Interviewer: The target is a bacterial Pleckstrin homology domain-containing protein, possibly just one domain of it: MLLLTLDGEIINLDRMAIIDTASLNVYARQGMGERGIVLGSYDSESRCYDVIANIFDCYRKNEKAYIMPK

The starting binder is a nanobody, numbered sequentially along its chain: EVQLVESGGGLVQPGGSLRLSCAASGGTSDVNVMGWFRQAPGKEREFVAAINAETGSAAYADSVKGRFTISADNSKNTAYLQMNSLKPEDTAVYYCAKFYEGSKIDWGQGTLVTVSS

This is the structural model for those sequences.
């Protein structure tokens, strides 16, 4: 699944192993302990988890692309 | 309502080049991302290339990387796919795609590219 980050970068999630959150950022990483790509930043941890859940739902449904919400 | 008008498909010899165009008209999008997918007979539609016309960020499928170049003209709401060093394996219907916030995609009608001797 392709993903557009809030910074306007297009990435391929099929090459990422981990999606997580830290410090109000949502990251995609190729592995544990690796430098992540910031997918988006939000104003609460609850919002970050909601966005991660939405990404998973789209990926599970075999959607072709996901645009990070503002 | 968005309309996607594709052009530039056709028959070409192996090693040749083609340039596809997709003009978007009407509609409104929160993002300015367009791309191309292709579908060969008996296969699923696969990603080819996409570009963010605001930032110039582009992504490519591994199978076309180094041979295809996506570009955009924001003033014309148009995306272009320059296809060089074409191979018989590139034979497919090429679909323009316009991306929207979330997972919504609008599709063009498709343009046939045939790479054959």
């Amino acid at each position: 699944m392709l993903l557009l980050t809030l910074d306007g970068e297009i990435i391929n999630l099929d090459r990422m192993a981990i999606i997580d959150t830290a410090s109000l950022n949502v990251y995609a990483r190729q592995g544990m302990g690796e430098r992540g790509i910031v997918l988006g930043s939000y104003d609460s941890e609850s919002r970050c988890y909601d966005v991660i859940a939405n990404i998973f739902d789209c990926y599970r449904k075999n959607e072709k692309a996901y645009i990070m919400p503002k | 309502e968005v309309q996607l008008v594709e052009s530039g498909g056709g028959l070409v010899q192996p090693g040749g080049s083609l340039r596809l165009s997709c003009a978007a008209s009407g509609g409104t999008s929160d993002v300015n991302v367009m791309g191309w997918f292709r579908q060969a007979p008996g296969k699923e539609r696969e990603f080819v290339a996409a570009i963010n016309a605001e930032t110039g960020s582009a992504a490519y499928a591994d199978s076309v990387k180094g041979r295809f170049t996506i570009s955009a003209d924001n003033s014309k709401n148009t995306a272009y796919l320059q296809m060089n060093s074409l191979k018989p394996e590139d034979t497919a219907v090429y679909y323009c795609a316009k991306f929207y916030e979330g997972s919504k995609i609008d599709w063009g009608q498709g343009t046939l590219v045939t790479v054959s001797s």

Where does it sit?

Designer: Mostly on strands. CDR2 lies along target G8 and I10, while CDR3 meets target E63 to I67. Binder V31, V33, F47 and F99 cover the target's hydrophobic L2, L4, A65 and I67, and binder D62 forms a salt bridge with target R15. All structures and binding changes here are predictions, not measurements.

Interviewer: What does T55->K do in CDR2?

Designer: Predicted binding is about the same. The threonine hydrogen-bonds to the backbone of target G8, whereas the lysine finds no lasting partner. New CDR3 packing may offset that loss. The starting design remains the incumbent, our best so far.

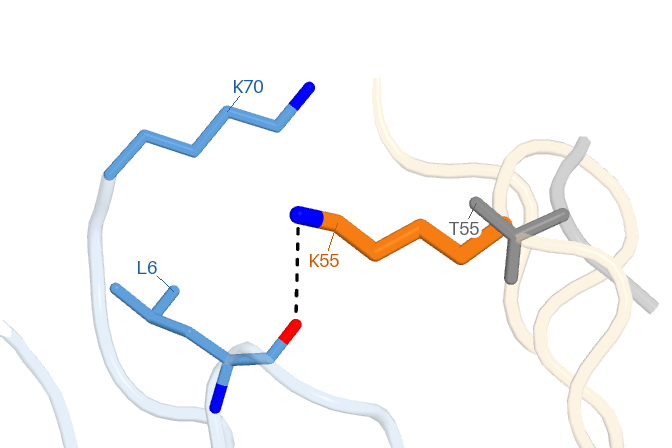
T55->K near target L6 and K70, with the old binder laid onto the new pose; old side chains are gray, new ones orange and target residues blue. In every panel, a dashed line is a polar contact in that particular model; some don't hold up in repeat predictions, and the text doesn't count them.

Interviewer: And E101->D, in CDR3?

Designer: Computed binding goes down, so it is dropped. The glutamate only grazes target I67 to K70, and the mutant cannot be placed reliably. Perhaps the shorter acid reaches less well toward target K70.

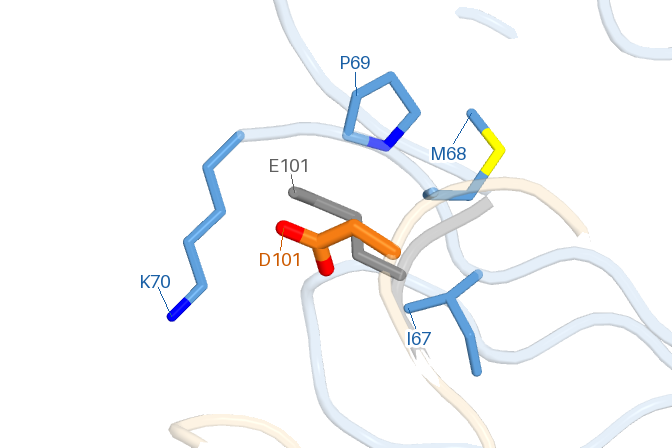
E101->D beside target I67, M68, P69 and K70.

Interviewer: What about I51->L + G102->Y?

Designer: Predicted binding holds level, and the incumbent stays. Either residue at CDR2 position 51 just brushes target I10. The CDR3 tyrosine keeps glycine's backbone hydrogen bond to target I67 and adds packing on Y66 and P69, but binder V31 loses target L4.

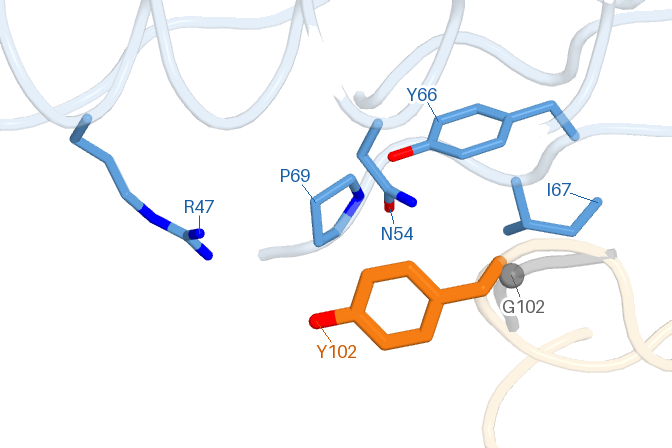
G102->Y among target R47, N54, Y66, I67 and P69.

Interviewer: Suppose it's G102->S instead?

Designer: Computed binding hardly moves, so it isn't kept. The backbone bond to target I67 disappears, and binder S103 leaves target E63. The contacts don't explain why that costs so little.

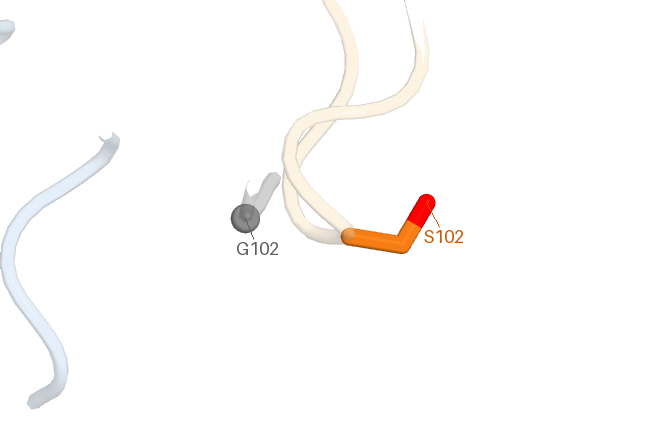
G102->S, with the old binder laid onto the new pose and no target residue near enough to draw.

Interviewer: How does S103->D fare next door?

Designer: Predicted binding is weaker, and the serine stays. It rests against target E63, so an aspartate would plausibly bring like charges together. That is inference, since the mutant's pose is uncertain.

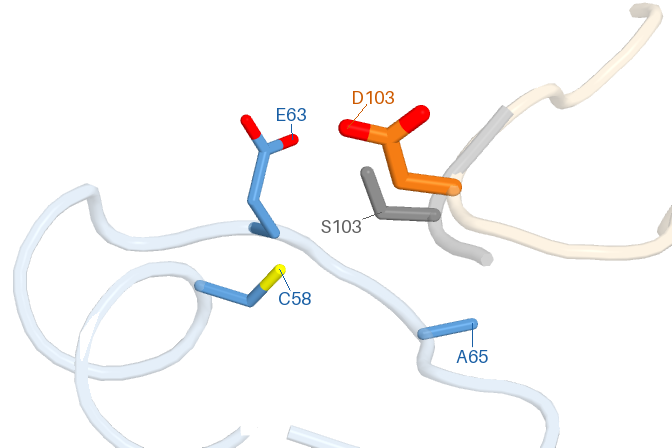
S103->D with target C58, E63 and A65.

Interviewer: What happens with G102->L?

Designer: No real change in computed binding, and none to the incumbent. Like tyrosine, leucine keeps the backbone bond and reaches target Y66 and P69, while binder V31 comes off target L4. Extra bulk seems merely to trade contacts.

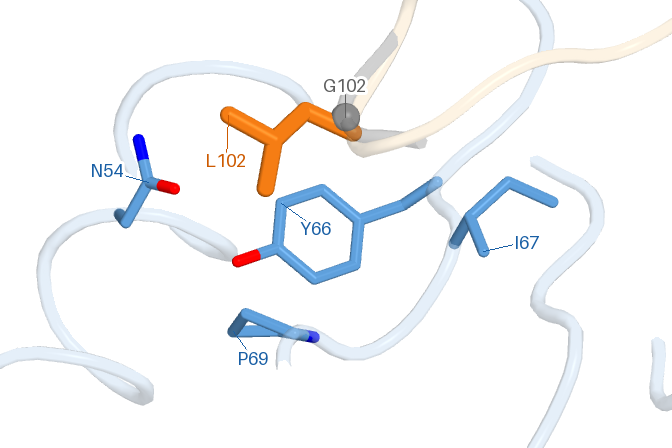
G102->L with target N54, Y66, I67 and P69.

Interviewer: And A50->S + N52->D in CDR2?

Designer: Computed binding falls, and both are discarded. Binder A50 skims target L2 and I10, while N52 sits on target L4 and hydrogen-bonds to the G8 backbone. Aspartate lacks asparagine's side-chain donor, and serine adds polarity beside hydrophobic residues. Without a dependable pose, either could be responsible.

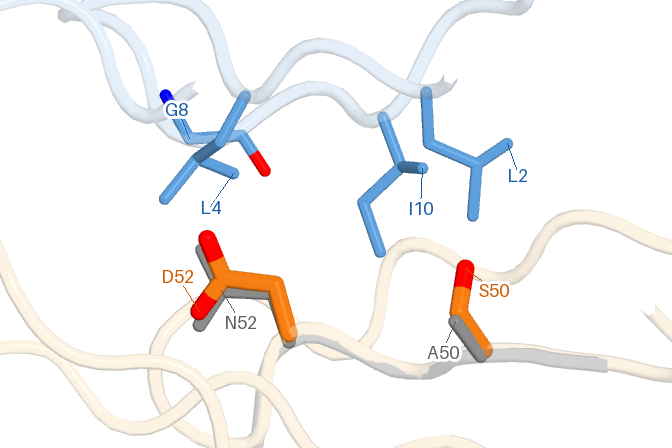
A50->S + N52->D near target L2, L4, G8 and I10, with the mutant laid onto the earlier pose.

Interviewer: What of E101->A + S103->L?

Designer: This mutant has weaker predicted binding and is set aside. It removes the acid near target K70 and puts a branched side chain where serine meets target E63. No trustworthy pose emerges to separate the effects.

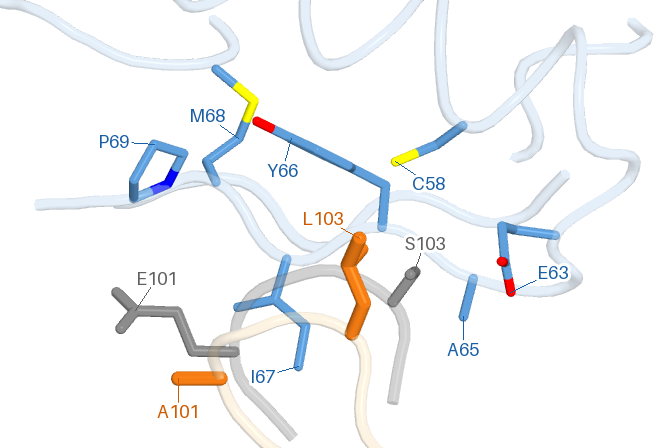
E101->A + S103->L with target C58, E63 and A65 through P69.

Interviewer: How about A50->P + A59->Y?

Designer: Predicted binding is stronger, and this becomes the incumbent. In CDR2, proline settles onto target L2 and I10, which alanine only skimmed. Tyrosine extends position 59's reach from target I10 to I11 and N12, and binder F47 also gains N12. Both rings plausibly cover the strand surface better, though the credit can't be divided.

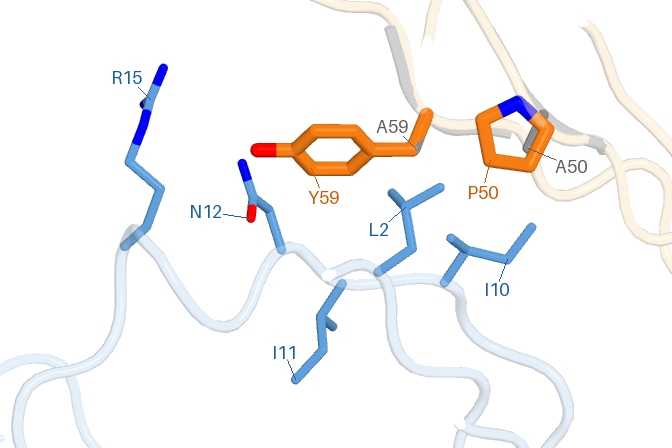
A50->P + A59->Y against target L2, I10, I11, N12 and R15.

Interviewer: From there, I51->R + S103->R?

Designer: Down goes computed binding, so neither is retained. Binder I51 hardly meets target I10 and may mainly support the nanobody's core, where charge would fit poorly. Arginine at 103 might be expected to pair with target E63, but there is no convincing pose to show it.

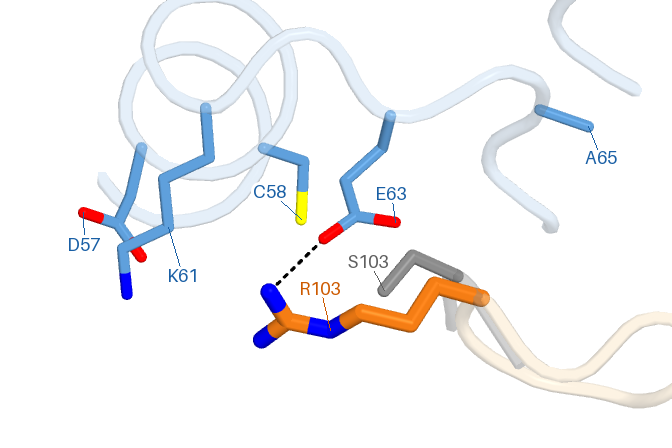
S103->R near target D57, C58, K61, E63 and A65.

Interviewer: And T55->K + S103->P?

Designer: Computed binding goes up, and both edits carry forward. Threonine only grazes target G8 in the incumbent; lysine lies against it, hydrogen-bonds to the D7 backbone and forms a salt bridge with E9. Proline adds target C58 and Y66 to serine's E63 contact, and may steady CDR3. Binder I105 gains target A65, while V31 loses L4.

Interviewer: Is that the proline's doing, given the earlier T55->K?

Designer: Not necessarily. That mutant has a different background, and its lysine makes none of these contacts.

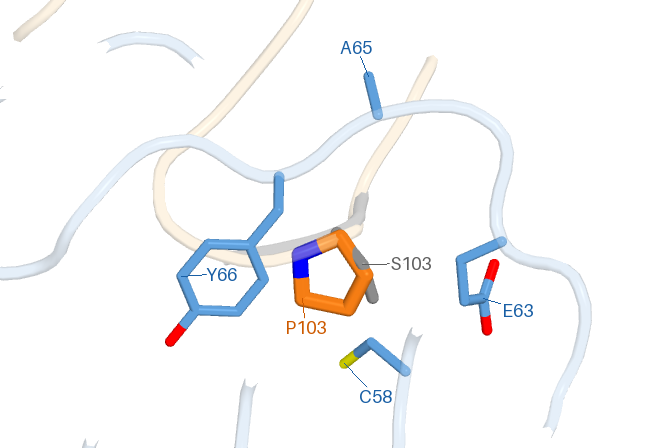
S103->P against target C58, E63, A65 and Y66.

Interviewer: What does I51->K + E101->D give?

Designer: Much weaker predicted binding, with no reliable pose, so the incumbent stands. Binder E101 now rests on target P69, and shortening it is already unfavorable alone in the starting design. Lysine may add a penalty by replacing the probably inward-facing I51.

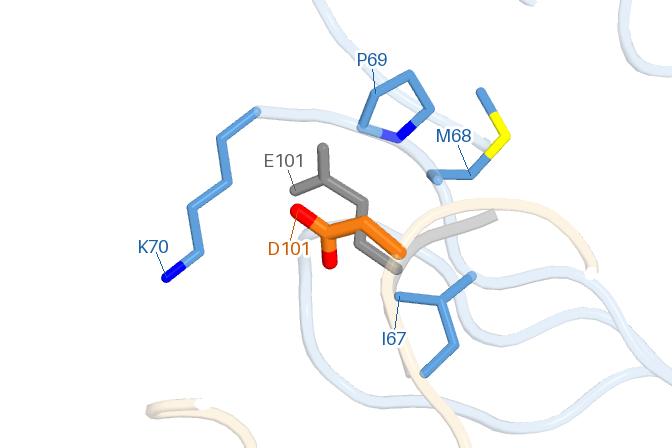
E101->D alongside target I67, M68, P69 and K70.

Interviewer: Over in CDR1, D30->G?

Designer: Computed binding is essentially unchanged, and the aspartate stays. It makes only glancing contact with target K70, and glycine makes nothing steady, so this position looks peripheral.

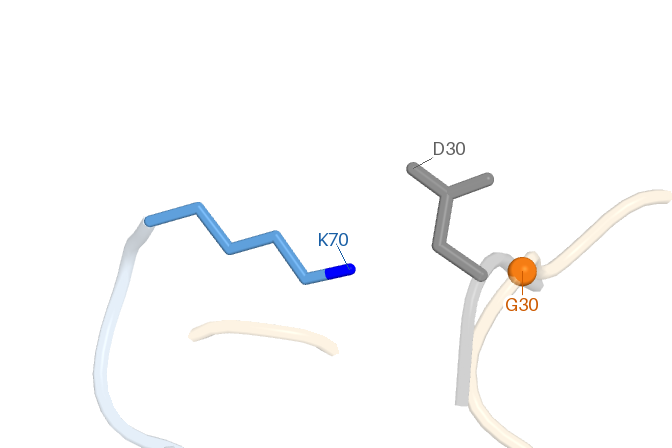
D30->G near target K70.

Interviewer: What about P50->G?

Designer: Computed binding drops sharply, so proline remains. Glycine gives up target L2 and scarcely reaches I10. Binder Y59 also loses target I11 and N12, and binder W107 loses K64. This single edit suggests that proline both fills a hydrophobic gap and holds its neighbors in place.

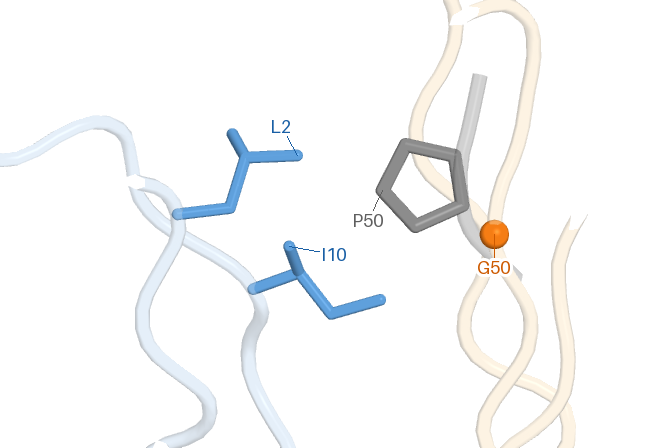
P50->G with target L2 and I10.

Interviewer: And S57->A, also in CDR2?

Designer: Predicted binding stays much as it is, and the edit isn't adopted. Serine's hydrogen bond to the target G8 backbone goes, leaving alanine lightly touching G8 to I10. That bond appears dispensable.

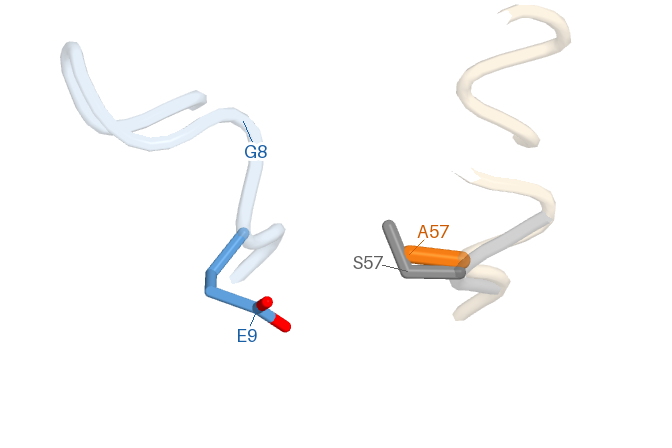
S57->A beside target G8 and E9.

Interviewer: How does N52->Q + G102->L come out?

Designer: Predicted binding is far weaker, and both are dropped. The longer glutamine loses asparagine's bond to the target G8 backbone, and position 102 loses its bond to target I67. Binder V31 trades I67 for L4, F99 leaves I67, and E44 loses a salt bridge with target K64. Since G102->L alone is neutral earlier, glutamine is the likelier cause, though it isn't isolated.

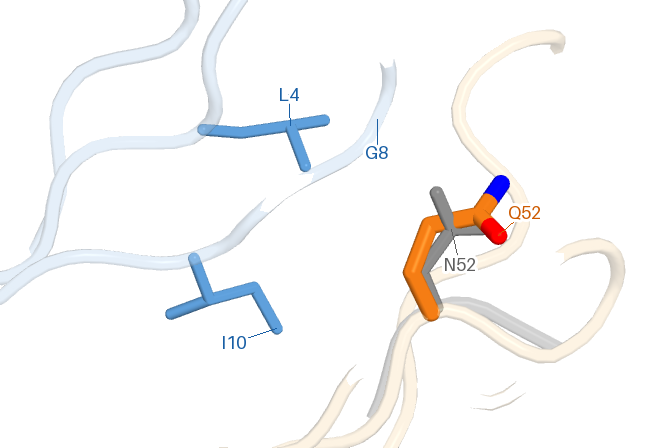
N52->Q with target L4, G8 and I10.

Interviewer: What does A58->T do?

Designer: It raises computed binding and becomes the incumbent. Like alanine, this CDR2 threonine only brushes target I10, but its neighbors gain. Binder S57 hydrogen-bonds to target E9 and packs against I10, and Y59 reaches target L2, although I105 loses A65. Threonine favors strand conformations, so the effect may be indirect.

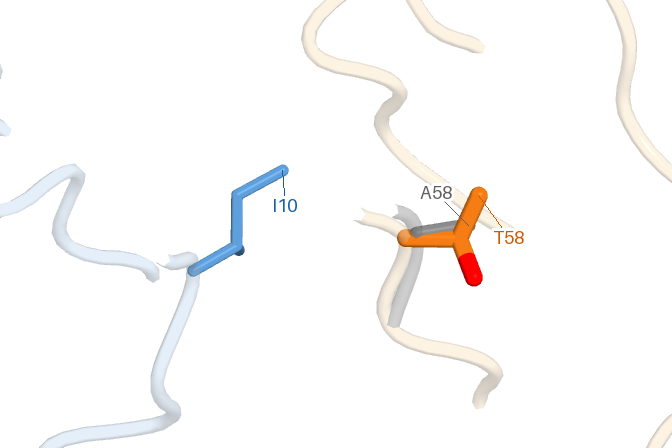
A58->T near target I10.

Interviewer: Which design is best overall?

Designer: That one, carrying A50->P + T55->K + A58->T + A59->Y + S103->P. Its predicted binding is far stronger than the starting design's, with moderate confidence in the modelled interface.

Its sequence is: EVQLVESGGGLVQPGGSLRLSCAASGGTSDVNVMGWFRQAPGKEREFVAPINAEKGSTYYADSVKGRFTISADNSKNTAYLQMNSLKPEDTAVYYCAKFYEGPKIDWGQGTLVTVSS

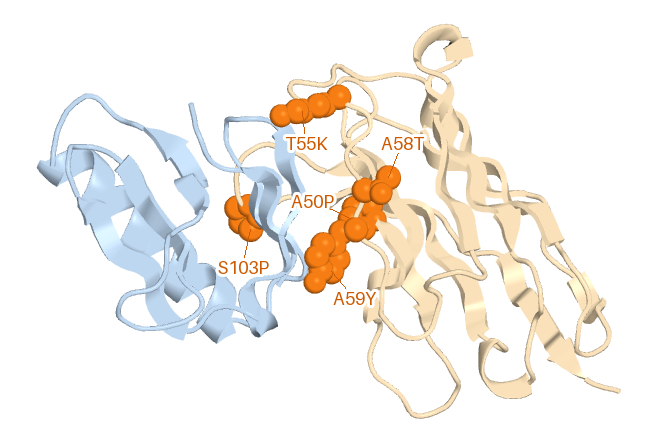
The final complex, with the target pale blue, the binder pale orange and side chains that differ from the start as orange spheres.

Interviewer: So what does this target want from a binder?

Designer: The predictions favor close coverage of its hydrophobic strands, with polar contacts along the edge. In CDR2, that means proline at 50 on target L2 and I10, tyrosine at 59 stretching toward N12, and threonine at 58 as apparent support. Asparagine at 52 bonds to the target G8 backbone, and lysine at 55 can pair with target E9.

In CDR3, they favor glutamate at 101 by target P69 and K70, and a compact proline at 103 against C58, E63 and Y66. Binder V33, F37, F47, F99 and D62 hold contacts from start to finish, though their importance is untested. Positions 30, 57 and 102 tolerate the single edits tried, without predicted gain.

The predictions argue against glycine at 50 and aspartate at 101 or 103. Less certainly, because the evidence comes from paired edits, they disfavor charge at 51, replacing N52, and large side chains at 103.